# Mutating a nanobody against UPF0102 protein EYP36_06580

The target, EYP36_06580 from Calditrichota: MSKTAKQQLGRKGEELAAAFLTKQGHKIISRNFRHGKGELDIVSIDSQVVVVSEVKSYLAPPLGAAEFRVNKQKQKQIIQTTYAFLAEHPNLQGMDVRFDVLIVDFSTYPAQIIRHRAAFWDEEGWG

The starting nanobody: QVQLQESGGGLVQAGGSLRLSCTYSGQTNSIILLGWFRQAPGKERETVATIPYRDGSTQYADAVKGRFTISRDNAKDTVYLEMNSLKPEDTAVYYCASLSRTSSGLLRLNWGQGTQVTVSS

This is the structural model for those sequences.
């Protein structure tokens, strides 16, 4: 697959993830937020909860549960980037936060989206 | 819920030092992460340093590495920011923050009201 085709697949996966969240009743408030070296793929509101979603796209079925996980270094980046995001959105202060992983599986038609709610919470490594 | 109260801000000359303190109270056993953030006039609020409530690594913004130190004393329910070699660029309102687990198992960020640090040249 060419580099341009990989970029288009990733963008397509994120578009599908955002549409999925909207259909589920989320209000999308940010996409591809960057701060320093960190990125947040999708930030949305679900019934008074701020939801930060990491999107993973696959051309073949995921091999196992490990592919749904976000490693500790990435988790730390997402946490620090979420602090920066919330600082820029003081109207969200006091709201609960959830971190989800969305799998976009392009091995089927139509593509399937699998949501793992609260997928990478880890008390010792979250900071 | 966790409440946060900052103290220790003030006016200091460039090259000087200052220590900020933040006491945390309420459901403190729910705290996962503590941190210091800052906001200069007309700028976005930015991370300065974070420290886990339990075991784990501190982290610092590049602009303050080697000059600032975050620490905590959970016996005194206090997190500190030791600021050395201060520069006029460090002038900002400094906010204490916590990340906590809620009773529903979700997460919540809380902020203090902030303390002003002014570094004169």
């Amino acid at each position: 697959m060419s580099k341009t085709a990989k970029q288009q697949l990733g963008r397509k996966g994120e578009e599908l993830a955002a549409a999925f969240l909207t259909k589920q009743g989320h209000k999308i408030i940010s996409r591809n937020f960057r701060h320093g070296k960190g990125e947040l793929d999708i930030v949305s509101i679900d019934s008074q909860v701020v939801v930060v979603s990491e999107v993973k796209s696959y051309l073949a079925p995921p091999l196992g549960a490990a592919e749904f996980r976000v490693n500790k270094q990435k988790q730390k980046q997402i946490i620090q980037t979420t602090y920066a995001f919330l600082a820029e959105h003081p109207n969200l202060q006091g709201m609960d936060v959830r971190f989800d992983v969305l799998i976009v599986d392009f091995s089927t038609y139509p593509a399937q989206i699998i949501r793992h709610r609260a997928a990478f919470w880890d008390e010792e490594g979250w900071g | 819920q966790v409440q946060l109260q900052e103290s220790g801000g003030g006016l200091v000359q460039a090259g000087g030092s200052l220590r900020l303190s933040c006491t945390y109270s309420g459901q403190t056993n729910s705290i996962i992460l503590l941190g210091w953030f800052r906001q200069a006039p007309g700028k976005e609020r930015e991370t300065v340093a974070t420290i886990p409530y339990r075991d784990g690594s501190t982290q610092y913004a590049d602009a303050v590495k080697g000059r600032f130190t975050i620490s905590r004393d959970n016996a005194k329910d206090t997190v500190y920011l030791e600021m050395n070699s201060l520069k006029p660029e460090d002038t900002a309102v400094y906010y204490c923050a916590s990340l906590s687990r809620t009773s529903s198992g979700l997460l919540r960020l809380n902020w203090g009201q902030g303390t002003q640090v002014t570094v004169s040249s």

The site spans a target helix bearing Q80, Y83 and L86, strand residues V97 and F99, and loop residues including D96 and W121. Numbering is sequential along each chain, and residues belong to the nanobody unless assigned to the target. All structures and outcomes here are computed predictions, not measurements.

Each variant is compared with the template, the best design so far, and its mutations carry forward only if it replaces that template.

## 1. T102V + L109F

In CDR3, T102 grazes target D96, and L109 packs against target Y83 and L86. When both mutations are modeled, the complex is greatly stabilized, making this the template. V102 packs against target D96, while F109 also reaches target T82, V97 and F99. The ring plausibly fills the hydrophobic space between helix and strand, though either mutation could contribute.

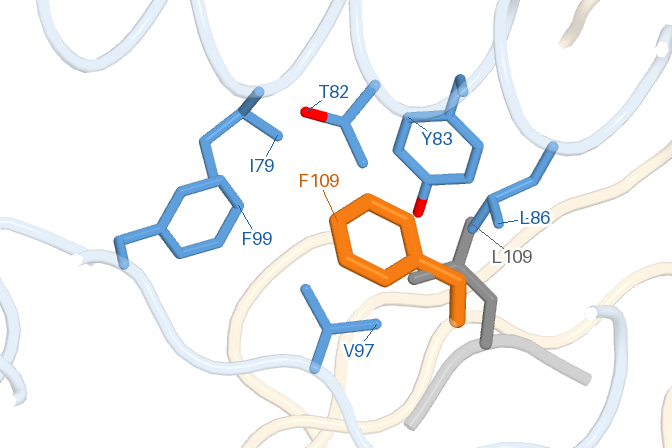
L109F near target Y83, L86, V97 and F99, with the old side chain gray, the new one orange and target residues blue. Only one of the repeated predictions is pictured each time, with dashes for its possible hydrogen bonds; a bond that most other predictions lack is treated as absent in the text.

## 2. R54K + G105L + F109Y

R54 in CDR2 brushes target G127, G105 lies lightly against the target's strand and W121, and F109 sits between helix and strand. Following these mutations, the complex is predicted to be far less stable. No reliable pose emerges. Burying a tyrosine hydroxyl may be costly, but the cause is unresolved.

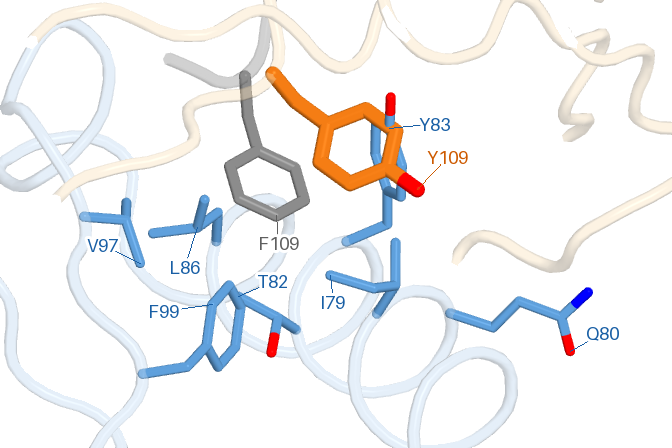
F109Y, laid onto the template's pose, near target Y83, L86, V97 and F99.

## 3. I32L + F109Y

I32 in CDR1 rests on target W126, and F109 bridges helix and strand. With these mutations, the complex shows impaired predicted binding. The pose shifts: L32 keeps its contact, but Y109 touches only target L86 and Q93, suggesting that the hydroxyl suits the hydrophobic pocket poorly.

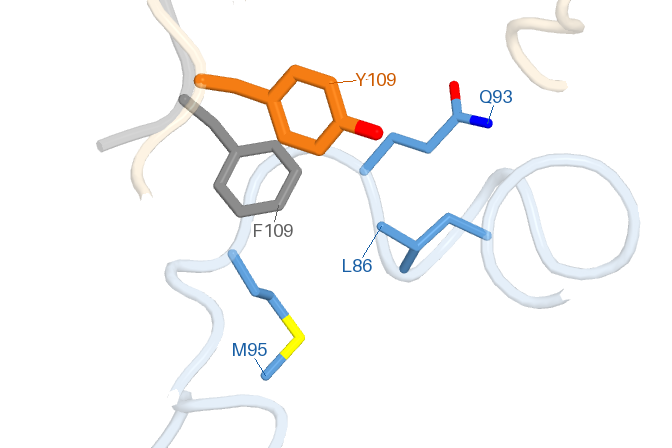
F109Y near target L86, Q93 and M95, with the old binder laid onto the new pose.

## 4. I32R + F109V

The same residues, on target W126 and in the pocket, change again. The pair seems to diminish predicted affinity. R32 finds no steady partner, and V109 keeps only target Y83 and L86. Lost hydrophobic packing at either position could be responsible.

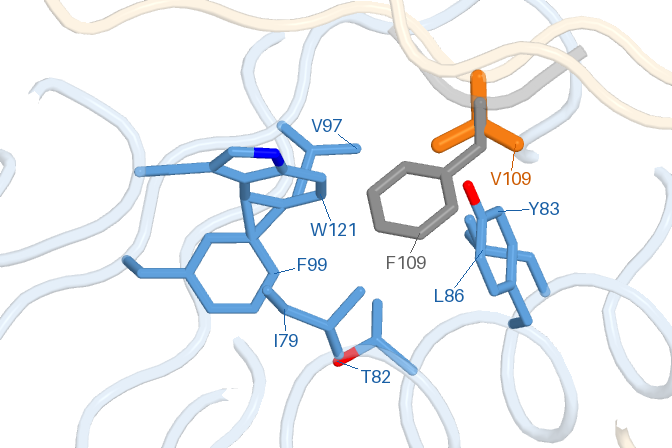
F109V near target Y83, L86, V97 and F99.

## 5. R54W + Q59W + R108K

In CDR2, R54 grazes target G127 and Q59 grazes target K76 and Q80. R108 forms a salt bridge with target D96 and a hydrogen bond to the target's G94 backbone. When this variant is modeled, the complex is severely destabilized, with no dependable pose. Lysine may not reproduce arginine's bonding, or the tryptophans may crowd the interface.

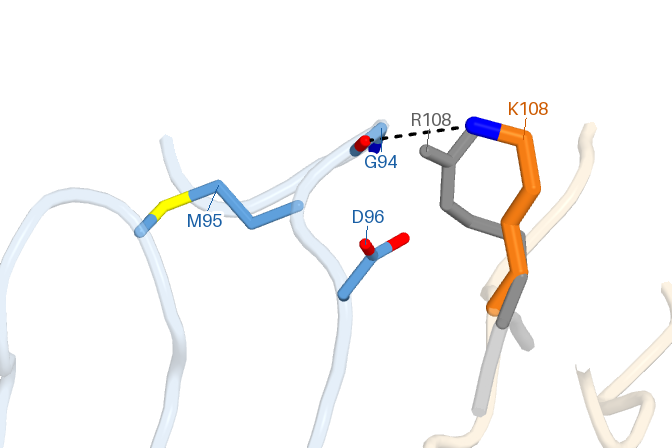
R108K near target G94, M95 and D96.

## 6. P52G + R54Y + L107V

P52 has no steady contact, and R54 skims target G127. L107 pairs its backbone with target V97 and packs against target F99 and W121. Following these mutations, the complex is predicted to be more stable and becomes the template. V107 keeps those interactions and adds packing on target V97, Y54 packs on target G127, and G52 remains unengaged. Valine's preference for strands may help, though its effect is not isolated.

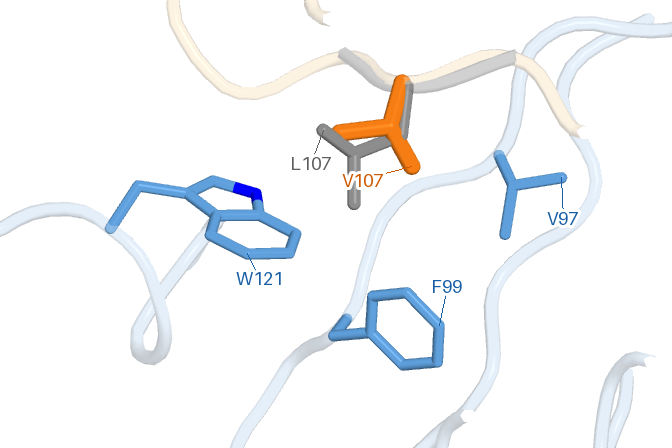
L107V near target V97, F99 and W121.

## 7. I32D + Q59K + F109Y

I32 packs on target W121 and W126, Q59 hydrogen-bonds to target Q80, and F109 fills the pocket. After these mutations, the complex shows severely impaired predicted binding. In a shifted pose, D32 loses both tryptophans, K59 loses its bond, and Y109 hydrogen-bonds to target D122. That polar partner apparently cannot offset the disruption.

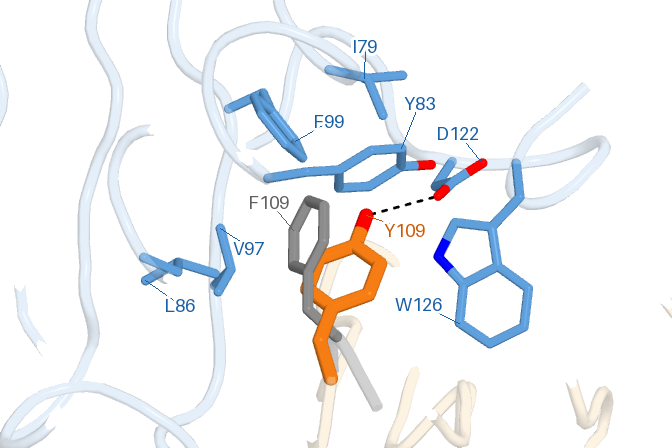
F109Y near target Y83, L86, V97, F99 and D122.

## 8. G105R + F109L

G105 only skims the target around A118 and W121, while F109 spans helix and strand. This pair seems to enhance predicted affinity, giving a new template. The pose shifts, with R105 packing on target A118 and L109 on target Y83, L86 and A87. L33 and the G35 backbone engage target Y83. Phenylalanine is thus dispensable here, perhaps because the new pose supplies other helix contacts.

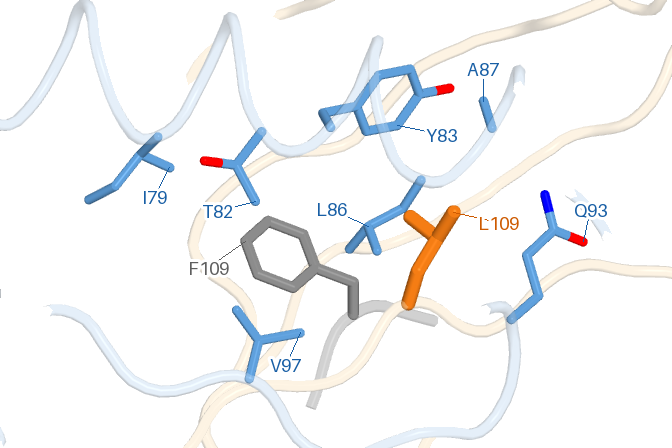
F109L near target Y83, L86, A87 and V97.

## 9. Y53H + S57I + L99M

In CDR2, Y53 has no steady partner and S57 brushes target Q80; in CDR3, L99 packs on target I79. When these mutations are modeled, the complex is strongly destabilized. Neither H53 nor I57 holds a contact, and M99 packs on target T82 and Y83 instead. These modest changes do not explain so large a loss.

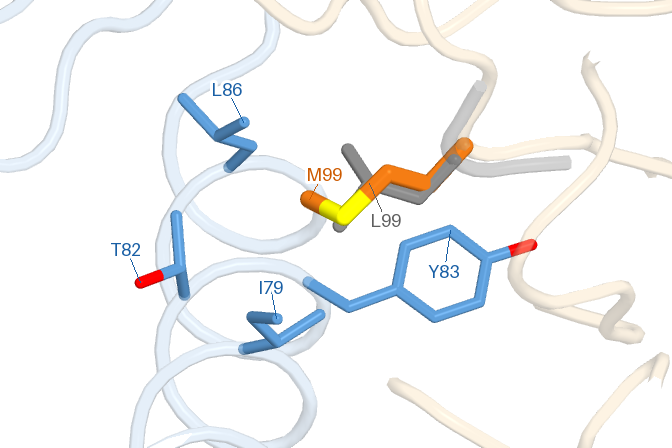
L99M near target I79, T82, Y83 and L86.

## 10. I32Q + D55Q + S57H + L106Y

I32 contacts the target's tryptophans, D55 forms a salt bridge with target K76, S57 grazes target Q80, and L106 packs on target D96 and R98. Following these mutations, the complex is predicted to be much less stable. No convincing pose remains. Removing both a charge pair and a hydrophobic contact is a plausible cause.

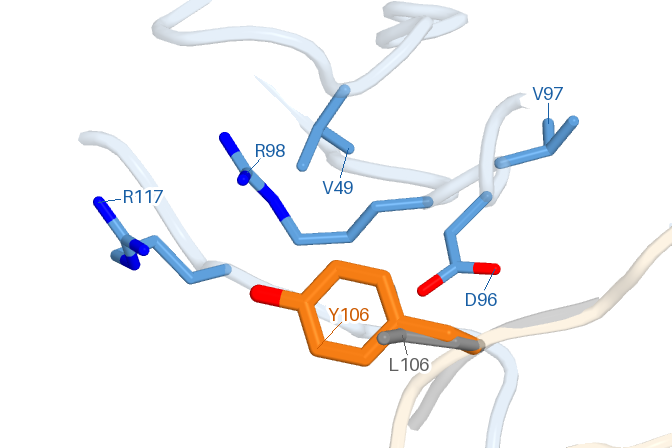
L106Y near target V49, D96 and R98.

## 11. I32L + Y53K + R101P

I32 packs on target W121 and W126, Y53 is unengaged, and R101 rests on target W121. With these mutations, predicted binding is essentially unchanged, so the template stays. L32 keeps both tryptophans, while K53 and P101 make no steady contact. Leucine's tolerance here points to F109Y as the likelier liability in variant 3.

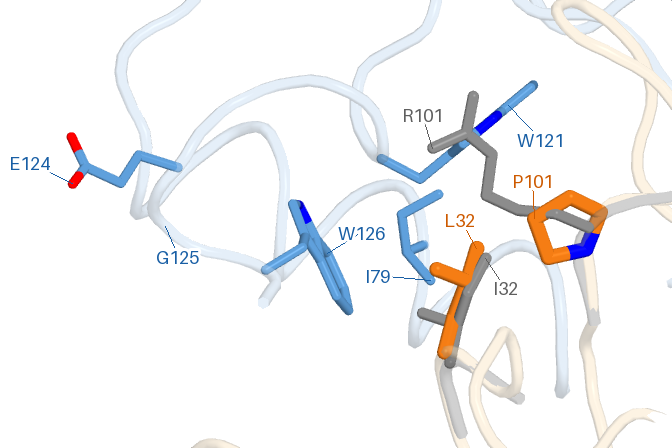
I32L and R101P near target W121 and W126.

## 12. R108K + L109Y

R108 pairs with target D96, and L109 lies against the target helix. These mutations seem to diminish predicted affinity sharply, leaving no trustworthy pose. Both substitutions appear in earlier setbacks, so weaker charge pairing and an ill-placed hydroxyl are both candidates.

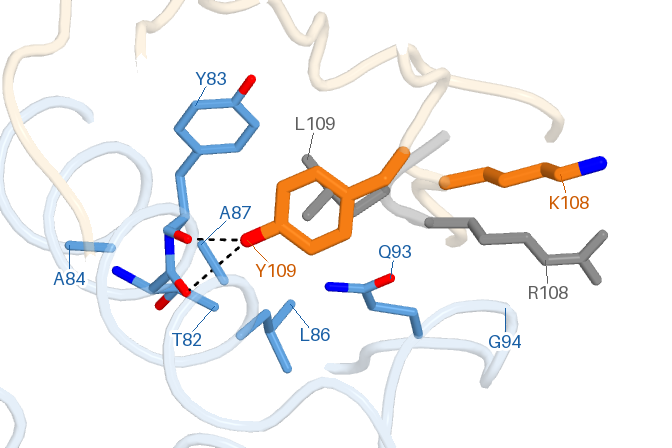
R108K and L109Y near target Y83, L86, A87 and G94.

## 13. Y53G + L106I

Y53 lacks a steady contact, and L106 packs on target D96 and R98. When this pair is modeled, the complex is destabilized. I106 keeps those partners and G53 grazes target G125 and W126, but I32 loses target W126 and framework T47 loses target H35 and A84. Glycine may loosen CDR2, although the contacts give no clear cause.

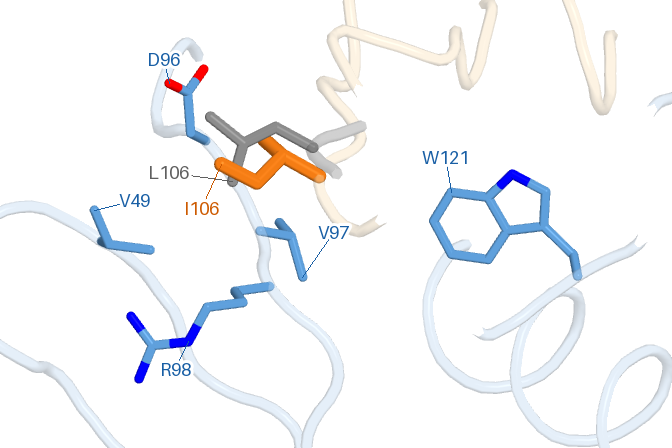
L106I near target D96, V97 and R98.

## 14. L33E + V107F

L33 packs on target Q80 and Y83, while V107 lies along the target strand. Following these mutations, the complex is predicted to be far less stable. The pose shifts, E33 barely reaches the helix, and the G35 and W36 backbones lose their hydrogen bonds to target Y83. F107 keeps its backbone pairing but stops packing on target V97. Misplaced charge or excess bulk could be responsible.

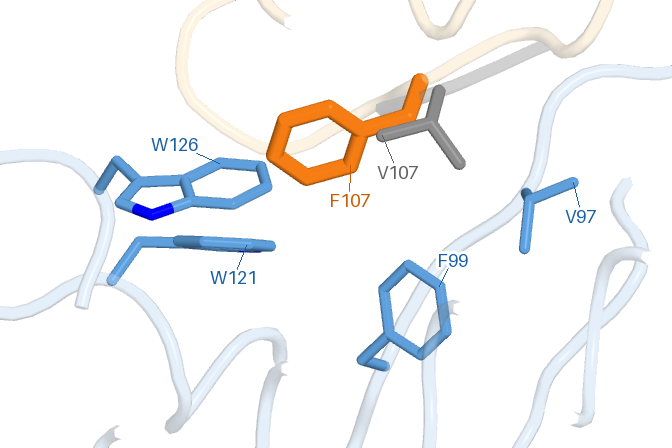
V107F near target V97, F99 and W121.

## 15. I32R + V107A

I32 contacts target W121 and W126, and V107 contacts target V97, F99 and W121. After these mutations, the complex shows greatly impaired predicted binding and no reliable pose. Both changes probably remove hydrophobic cover from target W121.

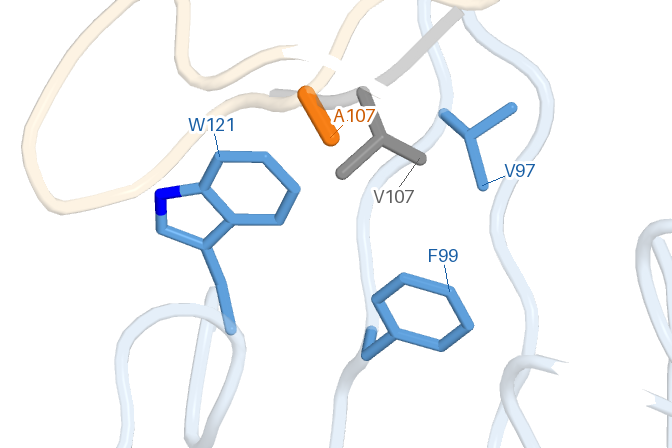
V107A near target V97, F99 and W121.

## 16. L33A + D55R + L106M + V107A

L33 packs on the target helix, D55 pairs with target K76, and L106 and V107 line the target strand. The combination seems to diminish predicted affinity drastically, and no pose is credible. The alanines offer less packing surface and R55 could repel target K76, but their effects cannot be separated.

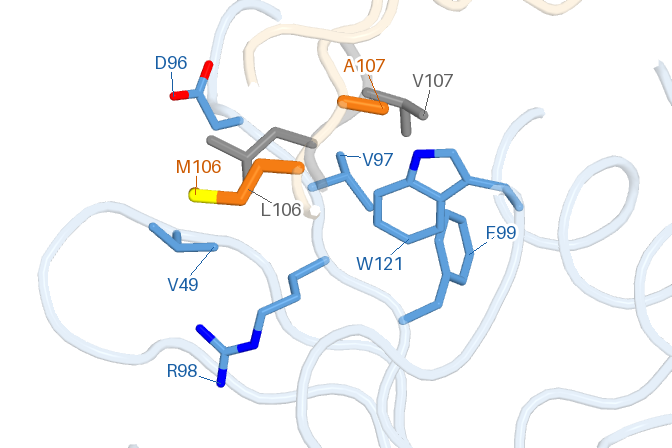
L106M and V107A near target D96, R98, F99 and W121.

## 17. N29S + Y54R + S57Y + S103P

N29, Y54 and S103 have no steady contacts in this template, and S57 skims target Q80. When these mutations are modeled, the complex is stabilized, and the variant becomes the template. R54 packs on target G127, Y57 packs on target Q80, and Q59 regains its hydrogen bond to that glutamine. S29 and P103 remain unengaged. Closer CDR2 contact is a plausible reason, though proline may also stiffen CDR3.

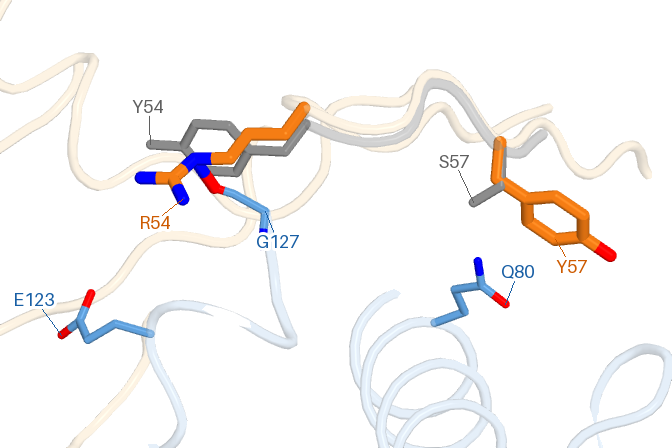
Y54R and S57Y near target Q80, E123 and G127.

## What the target favors

Variant 17 is the best overall, with a confidently modeled interface and far better predicted binding than the start. It carries N29S + P52G + S57Y + T102V + S103P + G105R + L107V; positions 54 and 109 have reverted.

The final sequence: QVQLQESGGGLVQAGGSLRLSCTYSGQTSSIILLGWFRQAPGKERETVATIGYRDGYTQYADAVKGRFTISRDNAKDTVYLEMNSLKPEDTAVYYCASLSRVPSRLVRLNWGQGTQVTVSS

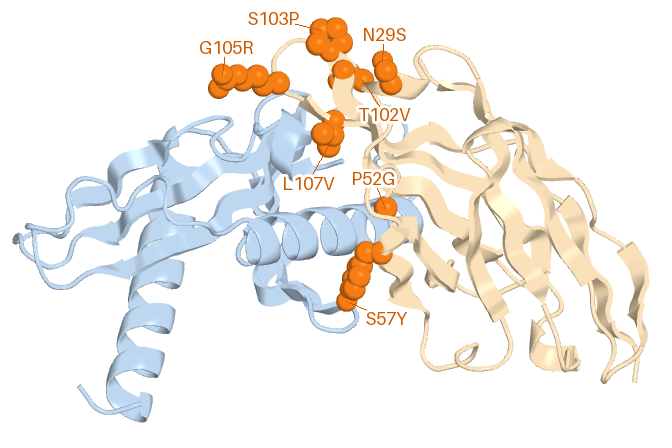
The final complex, with the target pale blue, the nanobody pale orange and side chains differing from the start as orange spheres.

The predictions favor hydrophobic packing around target Y83, supplied by L33, L99 and leucine or phenylalanine at 109. Along the target strand, they favor L106 and a medium-sized branched residue at 107, preferably valine, whose backbone pairs with target V97. Isoleucine or leucine at 32 suits the target's tryptophans.

Around this core, the favored design pairs R108 with target D96 and D55 with target K76, rests R105 on target A118 and W121, and sets Y57 and Q59 against target Q80.

The predictions argue against polar or charged residues at 32, glutamate or alanine at 33, alanine or phenylalanine at 107, lysine at 108 and tyrosine at 109. Because every variant combines mutations, these preferences remain inferences.